User: Which surface of the target, a RelE/StbE family addiction module toxin from Alphaproteobacteria, does this nanobody cover?

Target: MRIRATSSAERDLVGIRRYISVDNPRAAQRVVGRIRSSAMRLVDQPEIGRPGERDGTREWVVSGLPYIIVYRVDWTRAEIVLLNVFHGAQDR

Starting nanobody: QVQLVESGGGLVQPGGSLRLSCAASGISINFARAGWYRQAPGKQRELVARSRVYGEDIYADSVKGRFTISRDNDKSTVYLQMNSLKPEDTAVYYCNIDYYNFRRGRTEESWGQGTQVTVSS

Predicted structure:
């Protein structure tokens, strides 16, 4: 399976990077890298995330960070589709 | 709504100490930036201390070694311990937080109402 990020997921990652970069550009790079690396776990284990609040979505908590990846599995195209990334302490 | 409630201001003699508190509701401060600013009469608001999620705390030169910012993430509270207070520390002190709002796609900021600190003999 391969990973595809929607434009919405990419905008979320840009927002996270920009927010952290104000104080710490190196940390911004590391955090975004860890989120992307955590998403790669979904290639091997597509259903490891919990069922999401919207039908057909799943949520994967990035280990050691407060970020949650919202995704869906497209079995027909063999794709993991990243839909959003958000902070777990905010709107659920 | 994010709301900030400040406490701990007052009148104190030179050389004294105060501890300011800022309780945040409506957000976890774990991954928010937080800080203390002050404004004396006739002066512009200036940064006093900033608690960063990623990186070392920042202090204005005029308060280094005397003031300490800290946070208690479990209580969603930011503190400013002020020691060796001087008359020139007299000001209204404001708590500030900012965080990335994912629903709106932007950084948002909140301010407290301010608490008066007066250092006078």
């Amino acid at each position: 399976m391969r990973i595809r990020a929607t434009s919405s997921a990419e905008r979320d990652l840009v927002g996270i990077r920009r927010y952290i970069s104000v104080d710490n550009p190196r940390a911004a790079q590391r955090v975004v890298g860890r989120i992307r690396s955590s998403a790669m776990r979904l290639v091997d284990q597509p259903e490891i995330g919990r069922p999401g609040e919207r039908d057909g979505t799943r949520e994967w908590v990035v280990s050691g960070l407060p970020y949650i990846i919202v995704y869906r599995v497209d079995w027909t195209r063999a794709e993991i589709v990243l839909l959003n990334v958000f902070h777990g302490a905010q709107d659920r | 709504q994010v709301q900030l409630v400040e406490s701990g201001g007052g009148l104190v003699q030179p050389g004294g100490s105060l501890r300011l508190s800022c309780a945040a509701s409506g957000i976890s401060i774990n991954f928010a930036r937080a800080g203390w600013y002050r404004q004396a009469p006739g002066k512009q608001r200036e940064l006093v201390a900033r608690s960063r999620v990623y990186g070392e705390d920042i202090y204005a030169d005029s308060v280094k070694g005397r003031f300490t910012i800290s946070r208690d993430n479990d209580k969603s509270t930011v503190y400013l311990q002020m020691n060796s207070l001087k008359p020139e520390d007299t000001a209204v002190y404001y708590c500030n937080i900012d965080y990335y709002n994912f629903r709106r796609g932007r950084t948002e900021e909140s301010w407290g109402q301010g608490t008066q600190v007066t250092v006078s003999s």

Reply: It covers a helical face around target Tyr19 and Asp23, the strands carrying Tyr67 and His87, and the loop containing Ala89 and Gln90. Numbering runs sequentially along each chain, without an antibody scheme. All structures and outcomes here come from computation, and none from measured affinities. Each trial is compared with the template, the best design so far.

User: What does p.Asp98Gly do in the binder's CDR3?

Reply: It comes out far behind in the prediction. Asp98 hydrogen-bonds to target Tyr19 through both backbone and side chain, while the glycine variant cannot be placed reliably. Glycine's flexibility may unsettle the base of the loop.

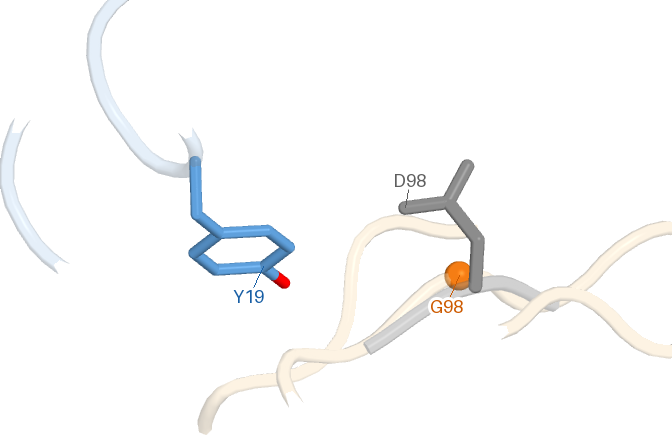
The p.Asp98Gly change beside target Tyr19, with the old side chain gray, the new one orange and target residues blue. Each close-up shows one of several predicted models, with close polar atoms joined by dashes; only those that persist from model to model count as bonds in the text.

User: And p.Phe31Trp, in CDR1?

Reply: Predicted binding is essentially unchanged, so Phe31 stays. Either ring rests against target Pro66 and His87, and the extra bulk appears to add nothing.

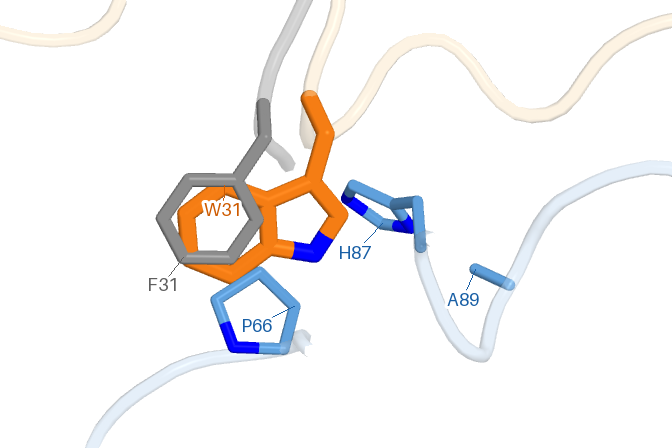
The p.Phe31Trp change with target Pro66, His87 and Ala89.

User: What about p.Arg33Leu in CDR1 together with p.Phe102Leu in CDR3?

Reply: The pair is predicted to diminish binding greatly. Arg33 forms a salt bridge with target Asp23 and hydrogen-bonds to Tyr19, while Phe102 nestles among target Ile16, Tyr67, Val85, Phe86 and His87. The variant has no dependable modelled complex, and this trial cannot divide the blame between the lost charge and the lost ring.

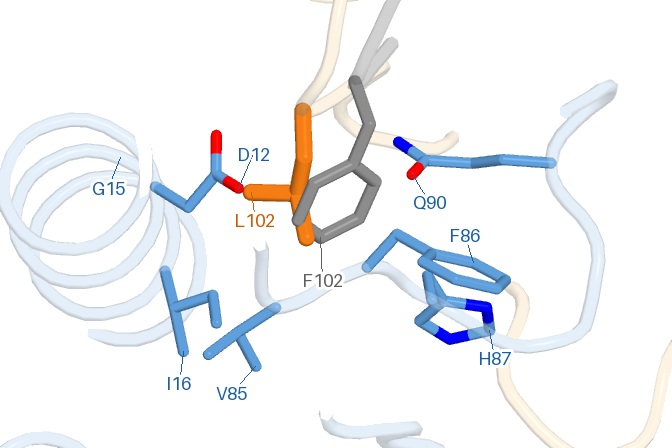
The p.Phe102Leu change among target Ile16, Val85, Phe86 and His87.

User: How does p.Thr107Lys in CDR3 fare?

Reply: It gives a poorer predicted binder. Threonine and lysine both lie against target Tyr19, so the contacts do not explain the drop.

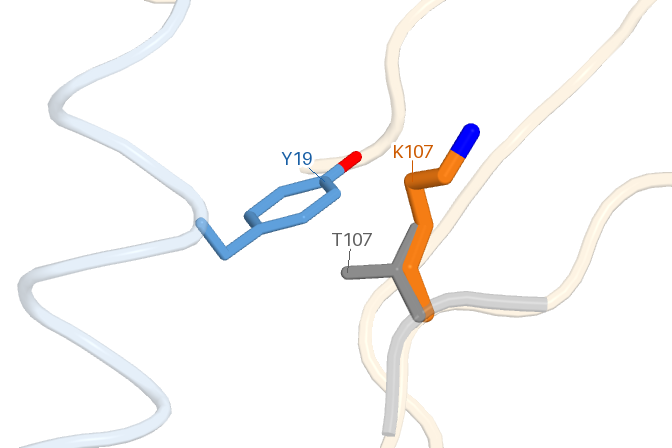
The p.Thr107Lys change next to target Tyr19.

User: What happens with p.Arg33Phe?

Reply: The design falls far behind in the prediction. No trustworthy binding arrangement emerges. Phenylalanine can neither pair with target Asp23 nor donate a side-chain hydrogen bond to the Tyr19 backbone, which suggests that arginine's polar end matters here.

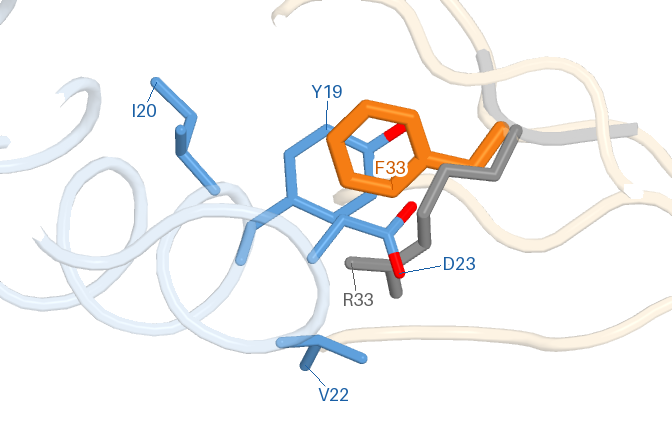
The p.Arg33Phe change with target Tyr19, Ile20, Val22 and Asp23.

User: What about combining p.Phe31Leu with p.Tyr99Thr in CDR3?

Reply: Together they are predicted to boost binding greatly, and both enter the template. Leu31 keeps the contact with target His87 but leaves Pro66 for Tyr19, to which its backbone hydrogen-bonds. Tyr99 leans on target Gln90, whereas Thr99 only grazes Gln90 and Tyr19. Elsewhere, binder Arg52 gains a salt bridge to target Asp23, and binder Asp98 loses its side-chain bond to Tyr19. The smaller residues may let the loops settle against the helix, though neither can take sole credit.

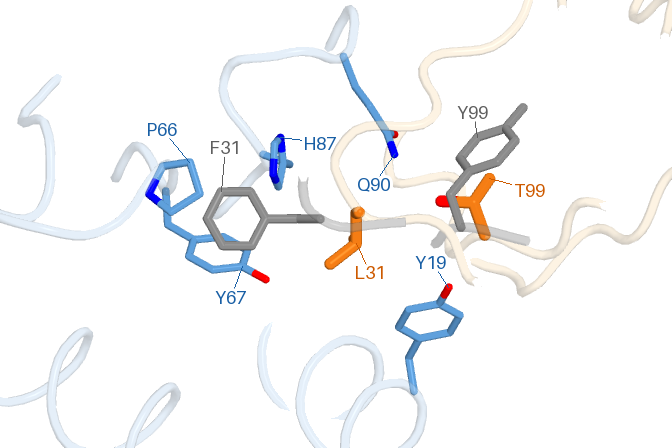
The p.Phe31Leu and p.Tyr99Thr changes with target Tyr19, Pro66, His87 and Gln90.

User: What does the reversal p.Thr99Tyr do on its own?

Reply: It comes out behind in the prediction, so threonine contributes in this setting. The restored tyrosine hardly reaches target Tyr19, and binder Leu31 shifts its side-chain contacts from Tyr19 to target Pro66 and Tyr67. Bulk at position 99 may act indirectly, through the seating of CDR1.

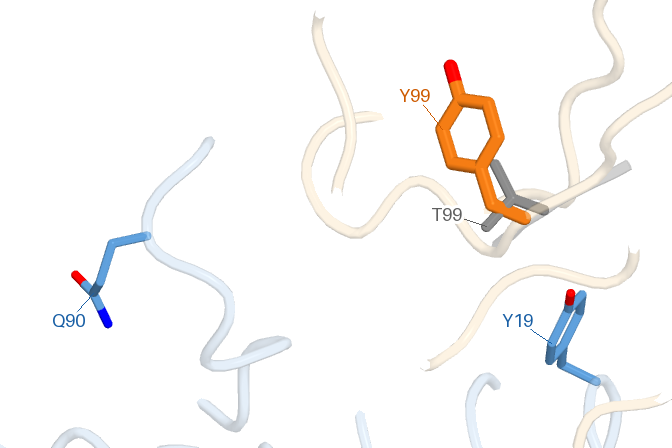
The p.Thr99Tyr change near target Tyr19 and Gln90.

User: And p.Tyr54Leu, in CDR2?

Reply: This is a much poorer predicted binder. Tyr54 covers target Ile20, Ala27 and Val31 and hydrogen-bonds to Tyr67. Leucine retains only Ala27 and a backbone bond to target Asn24, probably because it lacks the ring's reach and hydroxyl.

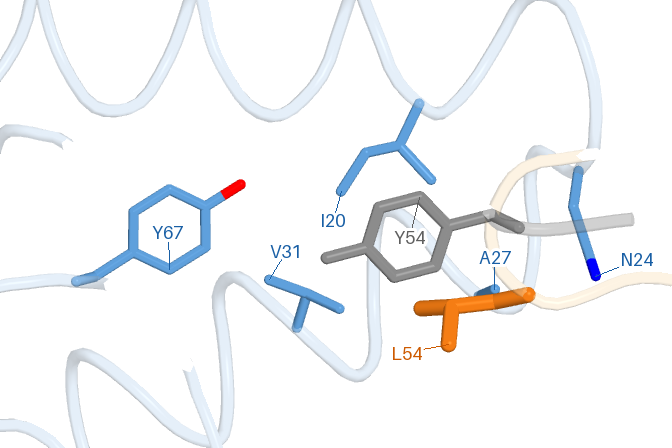
The p.Tyr54Leu change among target Ile20, Asn24, Ala27, Val31 and Tyr67.

User: How does p.Ser28Asn in CDR1 turn out?

Reply: It is predicted to diminish binding sharply. Both residues touch target Ala89, but binder Tyr54 loses its hydrogen bond to target Tyr67. The local contacts leave so large a drop unexplained.

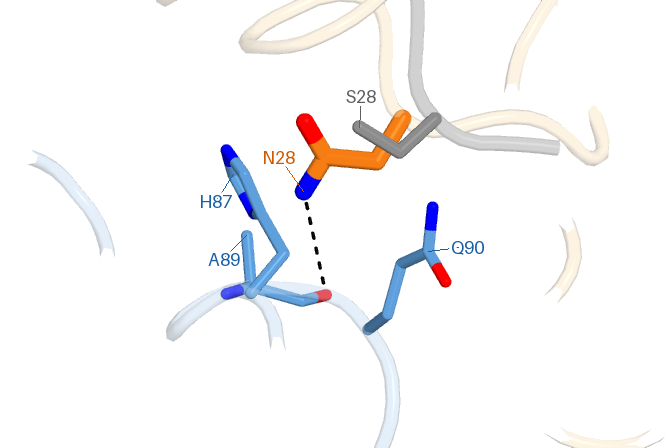
The p.Ser28Asn change with target His87, Ala89 and Gln90.

User: What about p.Asn30Asp in the same loop?

Reply: It comes out ahead in the prediction and joins the template. The contact with target Ala89 persists, while binder Leu31 gains target Ile16 and binder Phe102 trades side-chain contact with Gln90 for target Asp12. Aspartate adds charge with little change in shape, perhaps adjusting how the loops sit, although no salt bridge to it appears.

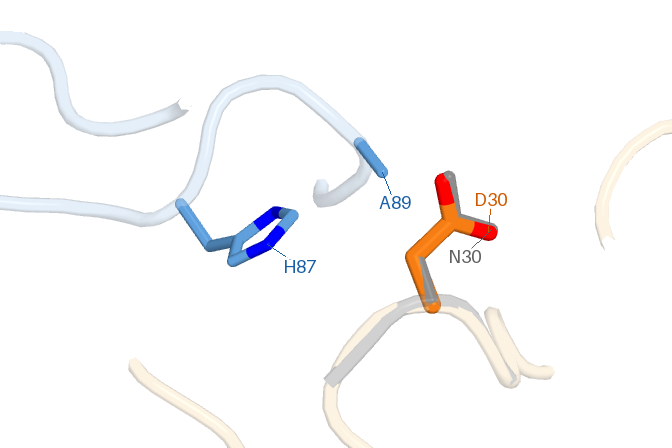
The p.Asn30Asp change beside target His87 and Ala89.

User: What does p.Gly55Arg do in CDR2?

Reply: It makes a far poorer predicted binder. Gly55 has no lasting contact, whereas arginine reaches target Asp23 and hydrogen-bonds to its backbone. However, binder Ser28 and Asp30 lose target Ala89, and Leu31 loses target Ile16. The new contact seems to come at the cost of displacing CDR1.

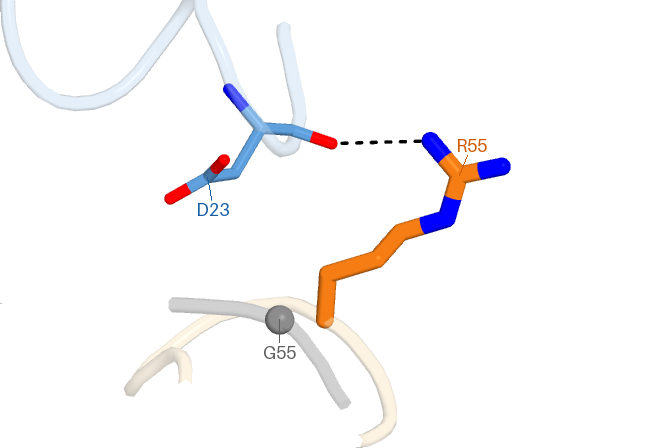
The p.Gly55Arg change next to target Asp23.

User: And p.Ala32Asn, in CDR1?

Reply: The prediction puts it far behind. Ala32 merely brushes target Tyr19, and the variant's placement is too uncertain to interpret. A larger, polar side chain may not fit within the loop.

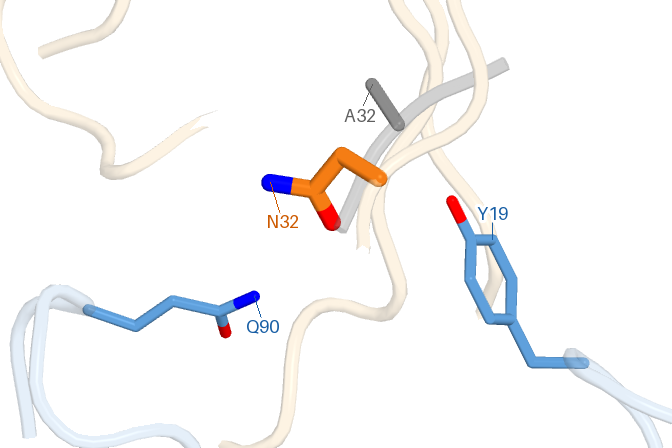
The p.Ala32Asn change with target Tyr19 and Gln90.

User: How do p.Tyr54Gly and p.Phe102Gln fare together?

Reply: They are predicted to diminish binding severely. Gly54 keeps only the backbone bond to target Asn24. Gln102 still meets target Asp12, Ile16 and Phe86, but loses Tyr67, Val85, His87 and the backbone bond to Gln90. Removing the rings probably uncovers hydrophobic surface, though their shares cannot be separated.

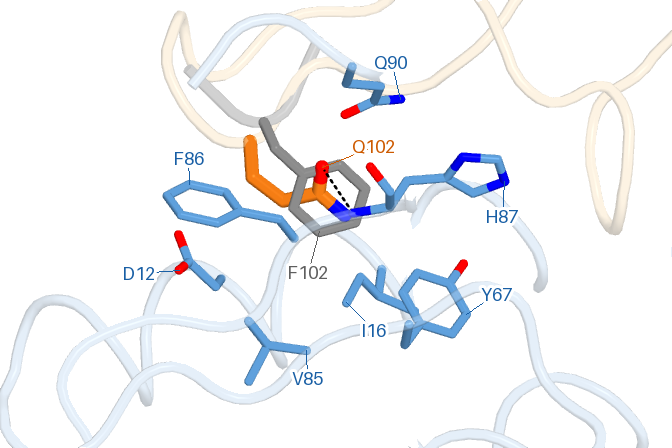
The p.Phe102Gln change among target Asp12, Ile16, Tyr67, Val85, Phe86 and His87.

User: What does p.Tyr54Leu do now that the template carries Asp30?

Reply: It again comes out far behind in the prediction. This time no reliable complex emerges, consistent with tyrosine anchoring the binder at target Ile20, Val31 and Tyr67.

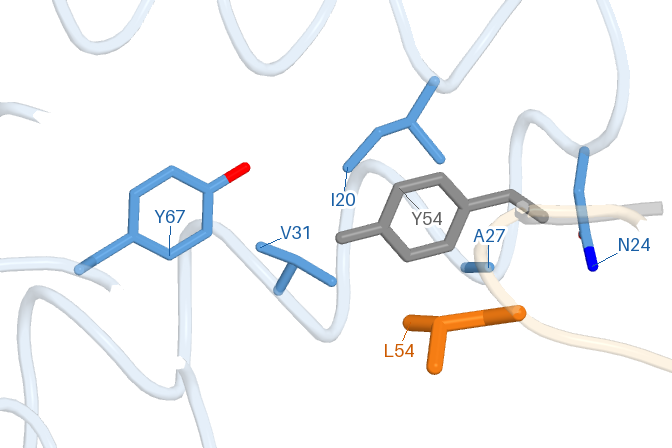
The p.Tyr54Leu change with target Ile20, Ala27, Val31 and Tyr67.

User: And p.Thr99Tyr on this template?

Reply: The result is once more a poorer predicted binder. Either residue only skims target Tyr19 and Gln90, but with tyrosine, CDR1 gives up target Ala89 and Ile16 while gaining Pro66, Tyr67 and a hydrogen bond to His87. That again suggests an indirect effect.

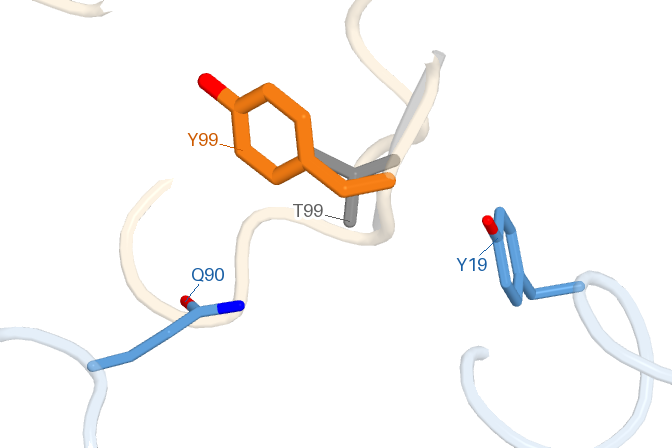
The p.Thr99Tyr change beside target Tyr19 and Gln90.

User: What happens with p.Asp30Ser?

Reply: Predicted binding diminishes steeply. Asp30 sits against target Ala89, while serine scarcely reaches it or His87, and binder Phe102 loses target Asp12. Serine is shorter than asparagine or aspartate and is uncharged, so both reach and charge may count.

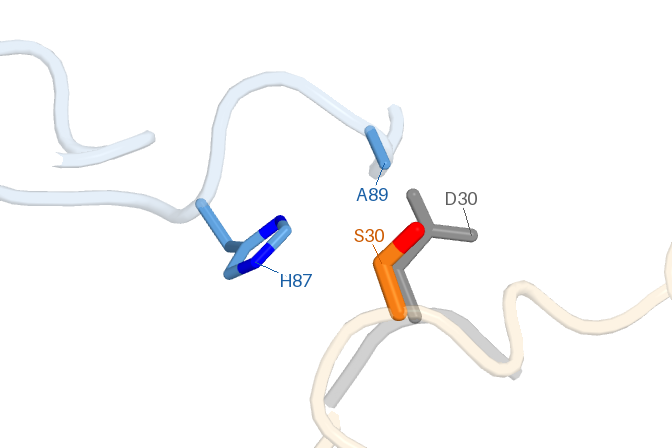
The p.Asp30Ser change near target His87 and Ala89.

User: How about p.Asp98Asn?

Reply: It yields a better predicted binder and becomes the template. The backbone hydrogen bond to target Tyr19 is unchanged, so the contacts offer no explanation. Given the glycine result, this position may prefer a side chain of aspartate's size without the charge.

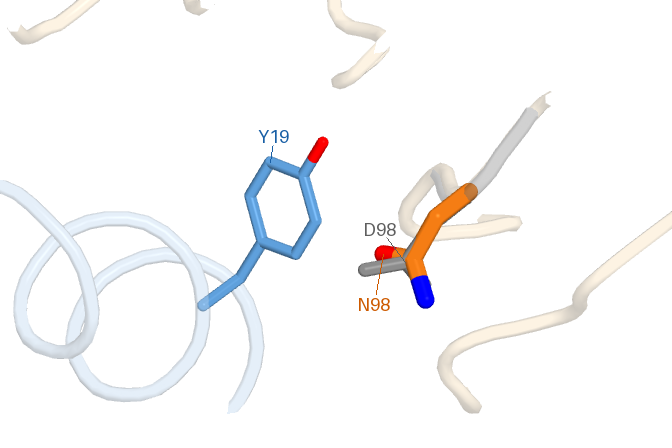
The p.Asp98Asn change with target Tyr19.

User: And p.Leu31Gly?

Reply: It lands behind in the prediction. Leu31 fits against target Ile16, Tyr19 and His87, while glycine makes only glancing contact with Tyr19 and His87. Binder Arg33 also loses its salt bridge to target Asp23. A bridge from binder Arg50 and new CDR1 backbone bonds to target Gln90 apparently do not compensate.

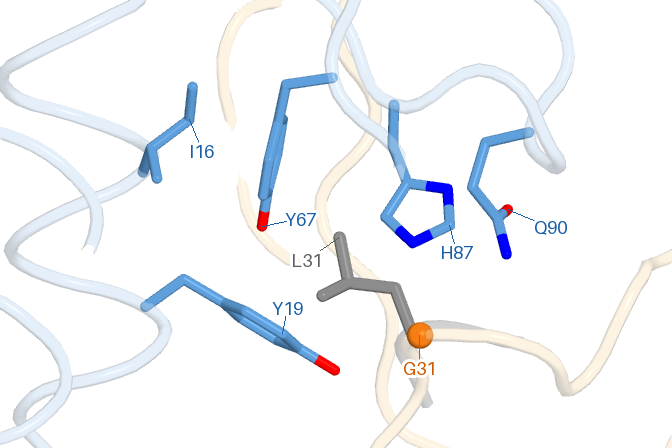
The p.Leu31Gly change among target Ile16, Tyr19, His87 and Gln90.

User: Which design is best overall, and what does this target want from a binder?

Reply: The best carries p.Asn30Asp, p.Phe31Leu, p.Asp98Asn and p.Tyr99Thr. It is a far better predicted binder than the start, with a confidently modelled interface.

Its sequence: QVQLVESGGGLVQPGGSLRLSCAASGISIDLARAGWYRQAPGKQRELVARSRVYGEDIYADSVKGRFTISRDNDKSTVYLQMNSLKPEDTAVYYCNINTYNFRRGRTEESWGQGTQVTVSS

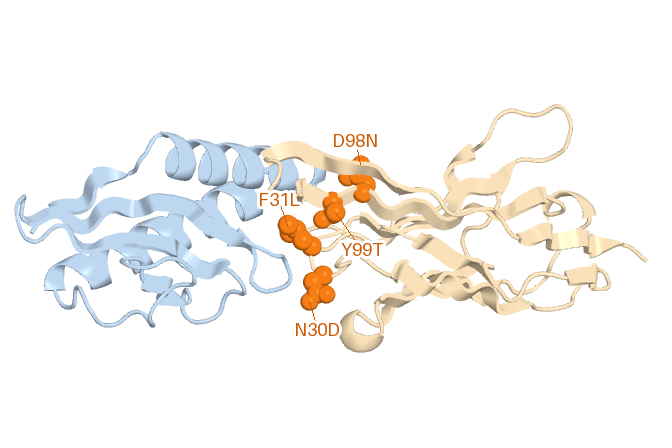
The whole final complex, with the target pale blue, the binder pale orange and side chains that differ from the start as orange spheres.

The predictions favor a binder that surrounds target Tyr19, here with Leu31, Arg33, Tyr100, Thr107 and the backbone of Asn98, and that meets target Asp23 with positive charge from Arg33 and Arg52. They favor aromatic rings on the hydrophobic patches: binder Tyr54 over target Ile20, Ala27 and Val31, and probably binder Phe102, never changed alone, between target Ile16 and the strands. Binder Ser28 and Asp30 suit the edge at target Ala89, while binder Arg103 reaches target Arg92.

Within the binder, they also favor a hydrophobic side chain at 31, a neutral amide at 98, threonine over tyrosine at 99, and the original small residues at 28, 32 and 55. They disfavor replacing Arg33 with a hydrophobic residue, removing the ring at 54, or placing glycine at 31 or 98, serine at 30 or lysine at 107.